Binder variants against an Acinetobacter LprI domain protein

The target was the lysozyme inhibitor LprI N-terminal domain-containing protein from Acinetobacter.

Target sequence: MKNRFLSLLGFSLLACASFNASANTSSDSIRAELEKLRLVNVKCAAVSNDPFDAKHLNCYTNVYNRASQLGSLASKYINNEEAPRVLADHNRNFTQLLANCDQLYAGQTAKYKTLSMQCKATNKLGWAMFIPALMK

Starting binder, the first template: SKLEELIDKVLDIINKGMAKGKSPVEIIQELQKLFAGAKDDQEKNDLQMIIQFVPELLAENSGKKRLSDDAKKEFKDKVIDVHKELQ

Modelled complex:
Amino acid sequence: MKNRFLSLLGFSLLACASFNASANTSSDSIRAELEKLRLVNVKCAAVSNDPFDAKHLNCYTNVYNRASQLGSLASKYINNEEAPRVLADHNRNFTQLLANCDQLYAGQTAKYKTLSMQCKATNKLGWAMFIPALMK
Amino acid sequence: SKLEELIDKVLDIINKGMAKGKSPVEIIQELQKLFAGAKDDQEKNDLQMIIQFVPELLAENSGKKRLSDDAKKEFKDKVIDVHKELQ
Repeated sequence: MKNRFLSLLGFSLLACASFNASANTSSDSIRAELEKLRLVNVKCAAVSNDPFDAKHLNCYTNVYNRASQLGSLASKYINNEEAPRVLADHNRNFTQLLANCDQLYAGQTAKYKTLSMQCKATNKLGWAMFIPALMK
Repeated sequence: SKLEELIDKVLDIINKGMAKGKSPVEIIQELQKLFAGAKDDQEKNDLQMIIQFVPELLAENSGKKRLSDDAKKEFKDKVIDVHKELQ
């Protein structure tokens, strides 16, 4: 079995450039994952031909959880002194948006959980996608 | 097309909100109302697809009072391209 060898340059010689590259790469990596989730979120409507199938809810729930994980990861890379205040306002506002999803669908007993989670997953993606823009 | 009409409606809400100095969250709350008022599952899914691109658009245009014609066209083209990929 042939070993795949990594770069012989051992990029330790580029530590300062690697720091800036790592910050940009982490933002690009998180954004790329969020873009994939955006497509998954749209496809959740088609995971079953039965509109009442629990697969729809499960799909949106997975999008919601993964978007939350990616947004939390991106938040760790924010190193701007003003970022804590901006992020706190951002988080508070999106808590309101998530709660609004439940209120919008409270009167729809059929599909209530699926419709509310579709709303929540879409807004959590929006919340998460905003955070990489703060990672300067 | 109906998708293009929905994109234009979303962009109009964004422009009016920006002109009034609304925050990105306030603008997205208005888009949530549009999403909740969708007449059927197809319109809901189309709005979901469009709205997912909005946070990045608002971040790229932070501090502006309106979207330029170029920014609107770029957004519309991006959404249409993704919609075609999903066909």

All structures and outcomes here were predicted rather than measured, so experiments might show something different.

1. A59→M, in binder helix 3, ranked about level with the template, which was retained. Alanine rested against target F130, and methionine did the same without finding another partner for its extra length.

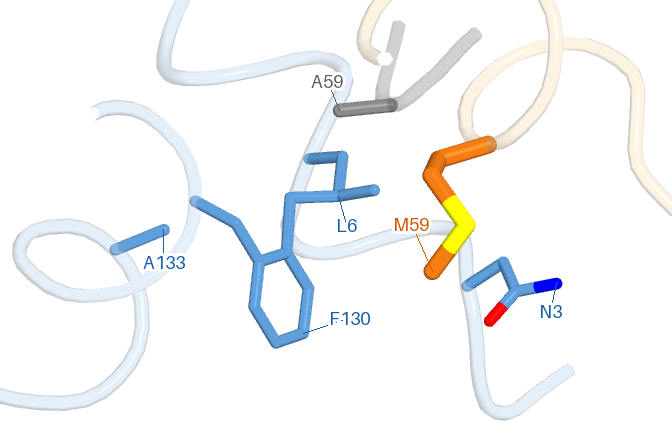
Binder A59→M near target F130 and A133, with the old side chain gray, the new one orange and target residues blue. The close-ups each come from a single predicted structure, whose polar contacts are dashed; some don't hold up in repeat predictions, and the text doesn't count them.

2. V25→N, in helix 2, was predicted to weaken binding and was dropped. Valine had nestled against target N93 and L97, whereas the asparagine candidate could not be placed reliably. An amide may be costly to bury beside that leucine.

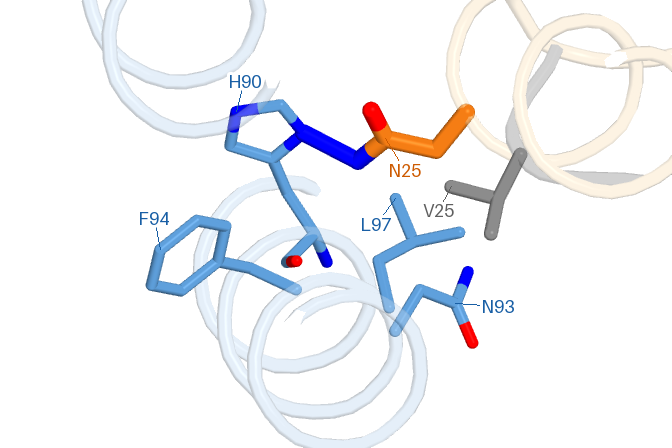
Binder V25→N with target H90, N93, F94 and L97.

3. M49→V, in helix 3, left the ranking essentially unchanged, and the template stayed. Methionine touched target V42, while valine made no consistent contact, and binder Q48 lost its hydrogen bond to target N41. Neither interaction appeared essential.

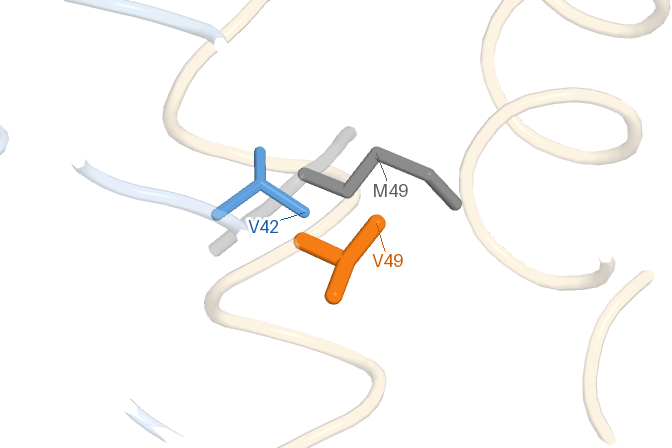
Binder M49→V beside target V42.

4. K44→R, in helix 3, ranked higher and became the template. Lysine lay against target L115, and arginine reached Q118 as well, though it came near the positive charge of target K111. Binder Q32 gained contact with target N100, while binder Q48 lost hydrogen bonds to target N41 and Q118. Arginine's broader packing may have outweighed these costs.

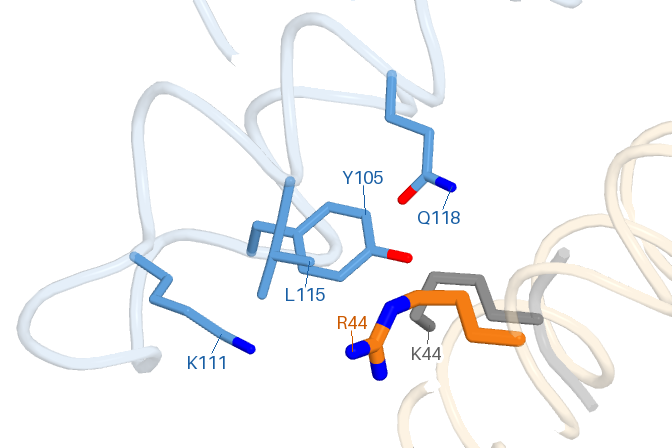
Binder K44→R with target Y105, K111, L115 and Q118.

5. With Q52→Y, in helix 3, the candidate ranked far lower and was discarded. Glutamine had lain along target R38, hydrogen bonding to its backbone and to target N41. No dependable binding arrangement emerged for tyrosine, whose rigid ring was perhaps too bulky for the space.

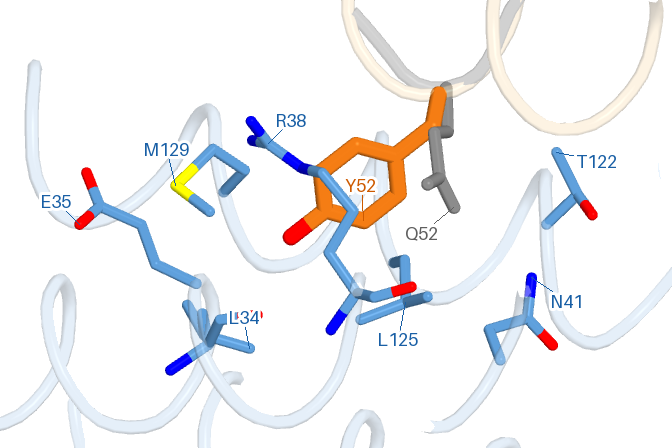
Binder Q52→Y, laid onto the template's pose, with target R38, N41, T122 and L125.

6. The N45→Y candidate, altered in helix 3, was predicted to bind more weakly and was not kept. Asparagine's hydrogen bond to target Q118 gave way to packing against target A45. Binder Q48 gained a hydrogen bond to the backbone of target N41, apparently too little to compensate.

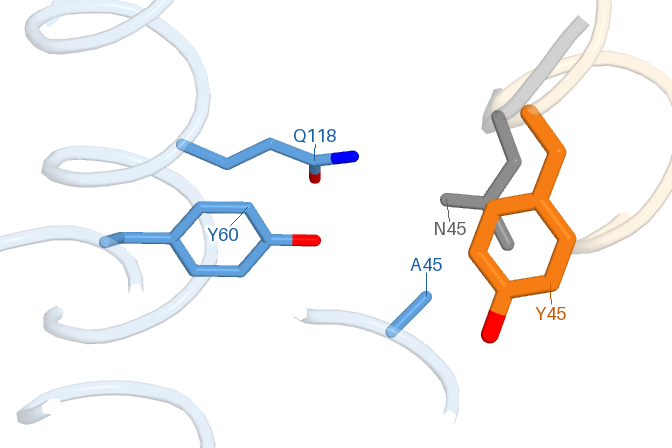
Binder N45→Y with target A45, Y60 and Q118.

7. Q52→M made little difference to the ranking, so glutamine stayed. Methionine traded glutamine's hydrogen bonds for packing against target R38, N41, V42 and T122. Binder Q48 regained its bond to target Q118, and binder Q32 lost touch with target N100. A flexible chain seemed able to fit where tyrosine could not.

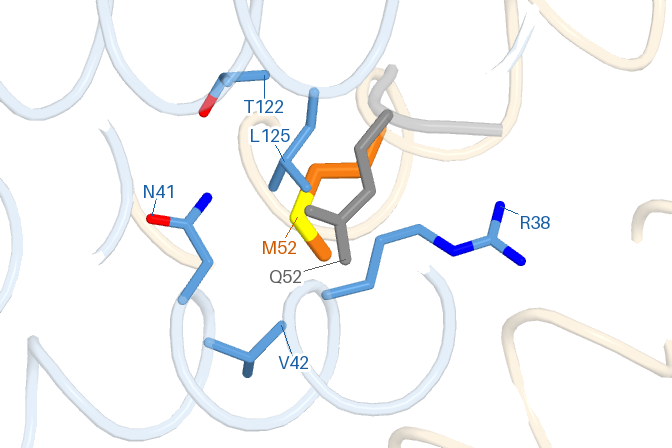
Binder Q52→M with target R38, N41, V42 and T122.

8. E56→R, in helix 3, was predicted to weaken binding greatly and was rejected. Glutamate had formed a salt bridge with target R38 and touched target M129. With arginine, the binder's placement became uncertain. Reversing the charge probably turned attraction into repulsion near target R31 and R38.

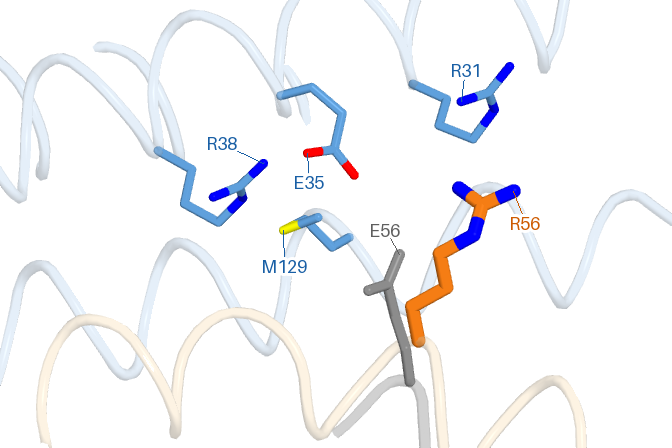
Binder E56→R with target R31, E35, R38 and M129.

9. Q52→N ranked alongside the template and did not replace it. The shorter amide kept the contact with target R38 and the hydrogen bond to N41, but not the bond to the R38 backbone, which therefore looked dispensable. Binder V82 picked up target L39, while binder Q32 lost target N100.

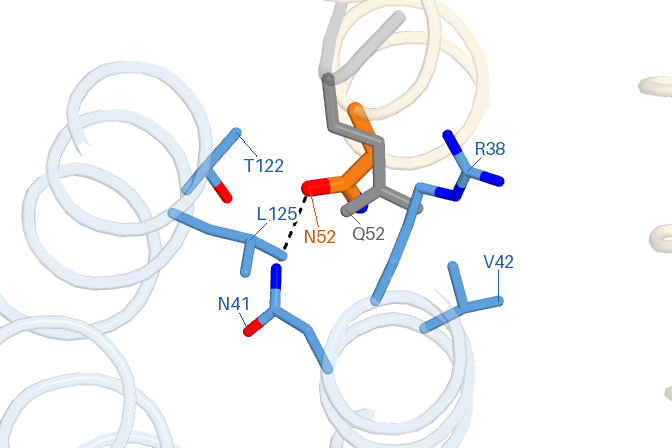
Binder Q52→N with target R38, N41, V42 and T122.

10. N45→Q ranked lower, and asparagine was retained. Like tyrosine, glutamine leaned on target A45 instead of bonding to target Q118, although binder Q48 gained hydrogen bonds to Q118 and the target N41 backbone. Since the amide group was preserved, asparagine's shorter reach was probably what suited this position.

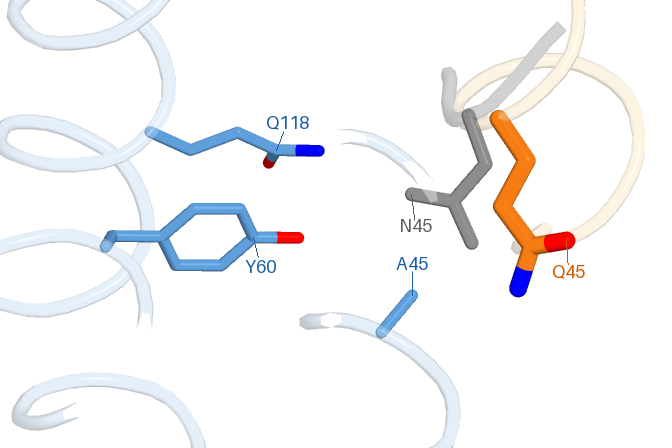
Binder N45→Q with target A45, Y60 and Q118.

11. L86→A, in helix 4, was predicted to strengthen binding and was carried forward with R44. Leucine had spanned target L39, V42 and K43, whereas alanine touched only V42. Binder I51 gained contact with target T122, so trimming this side chain may have let helix 3 settle more comfortably.

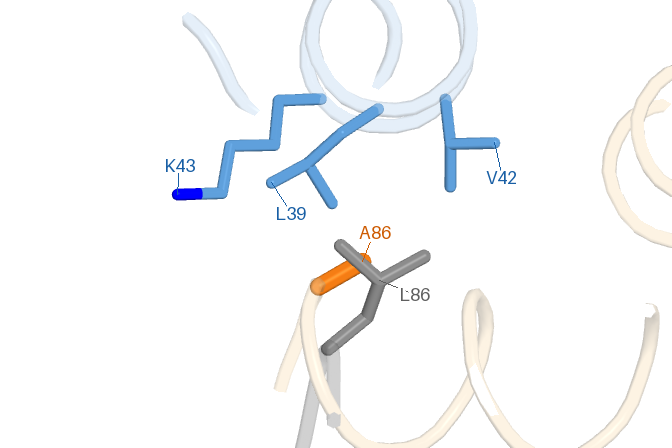
Binder L86→A with target L39, V42 and K43.

12. A86→Q ranked below the new template, which kept its alanine. Both residues touched target V42, so the contacts did not explain the drop. Taken with the leucine result, it suggested a preference for a small side chain.

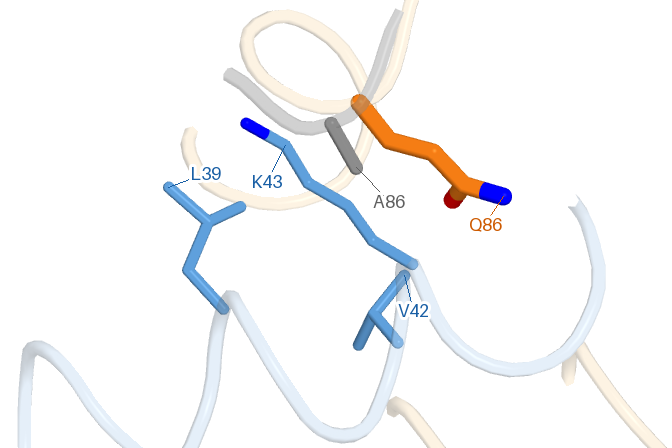
Binder A86→Q with target L39, V42 and K43.

13. With Q32→W, in helix 2, the candidate was predicted to bind far more tightly and became the template. Glutamine had hydrogen bonded to target N100 and the L97 backbone. Tryptophan instead lay against target L104, C119, T122 and N123 and hydrogen bonded to N123. Its large ring probably filled a hollow while still offering a polar partner. Binder Q29 took over the bond to target N100, binder F35 exchanged packing on target Y105 and C119 for L104, and binder I51 lost target T122.

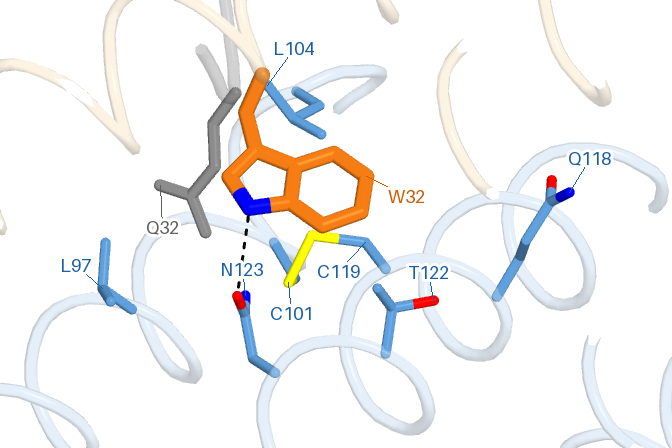
Binder Q32→W with target L97, L104, C119, T122 and N123.

14. V25→S had no clear effect on predicted binding, and valine stayed. Serine preserved the contacts with target N93 and L97. Polarity alone therefore seemed unlikely to explain the asparagine result; size or shape may have mattered, although the template had also changed since then.

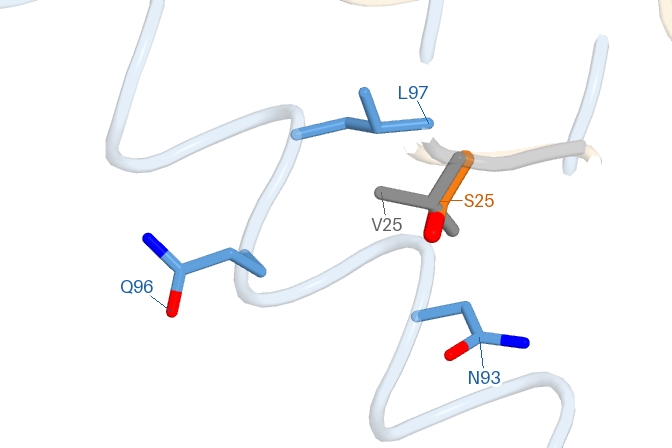
Binder V25→S with target N93, Q96 and L97.

15. A36→K, in helix 2, ranked about the same and was not adopted. Both residues rested on target L104 and Y105. Alanine's backbone hydrogen bond to Y105 was replaced by a bond from lysine to the L104 backbone. Binder F35 and P55 lost contact with target L104 and F130, respectively, so gains and losses may have cancelled.

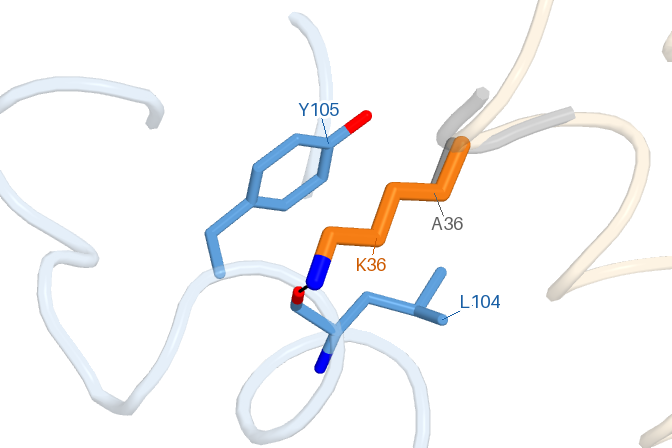
Binder A36→K with target L104 and Y105.

16. F35→L, in helix 2, was predicted to weaken binding and was set aside. Phenylalanine had pressed against target L104 and Q118, with its backbone bonded to target Y105; leucine only grazed Y105. Binder W32 lost target L104, and binder Q29 shifted from target N100 to L97. Binder P24 gained target F130, while binder E56 neared the like-charged target E35. The aromatic ring seemed to support the packing around it.

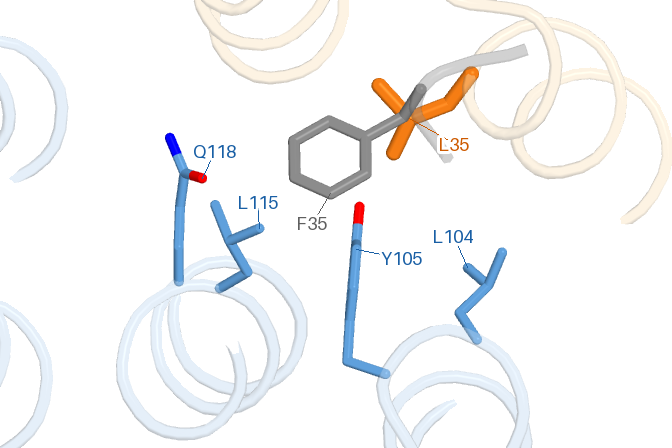
Binder F35→L with target L104, Y105, L115 and Q118.

The best design overall carried the swaps Q32→W/K44→R/L86→A and ranked far higher than the start, with a confidently predicted interface.

Final sequence: SKLEELIDKVLDIINKGMAKGKSPVEIIQELWKLFAGAKDDQERNDLQMIIQFVPELLAENSGKKRLSDDAKKEFKDKVIDVHKEAQ

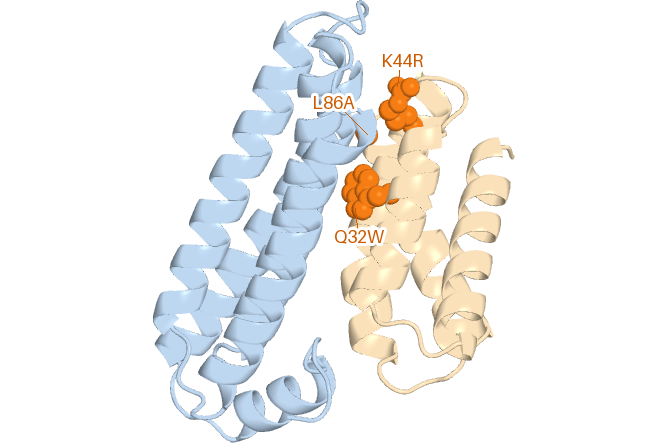
The final complex, with the target pale blue, the binder pale orange and the Q32→W/K44→R/L86→A side chains as orange spheres.

The predictions favored an interface carried by binder helices 2 and 3. On helix 2, they preferred tryptophan at 32, against target L104, C119, T122 and N123, with phenylalanine beside it at 35. On helix 3, they preferred arginine at 44 over target L115, asparagine at 45 for its bond to target Q118, and glutamate at 56 facing target R31 and R38. On helix 4, a small alanine at 86 did best despite touching less of the target.

Binder position 52 accepted glutamine, asparagine or methionine, position 25 accepted valine or serine, and the swaps tried at 36, 49 and 59 were neutral. The predictions weighed most heavily against tyrosine's bulky ring at 52 and arginine's positive charge at 56. They also disfavored asparagine at 25, leucine at 35, and the larger side chains tried at 45 and 86.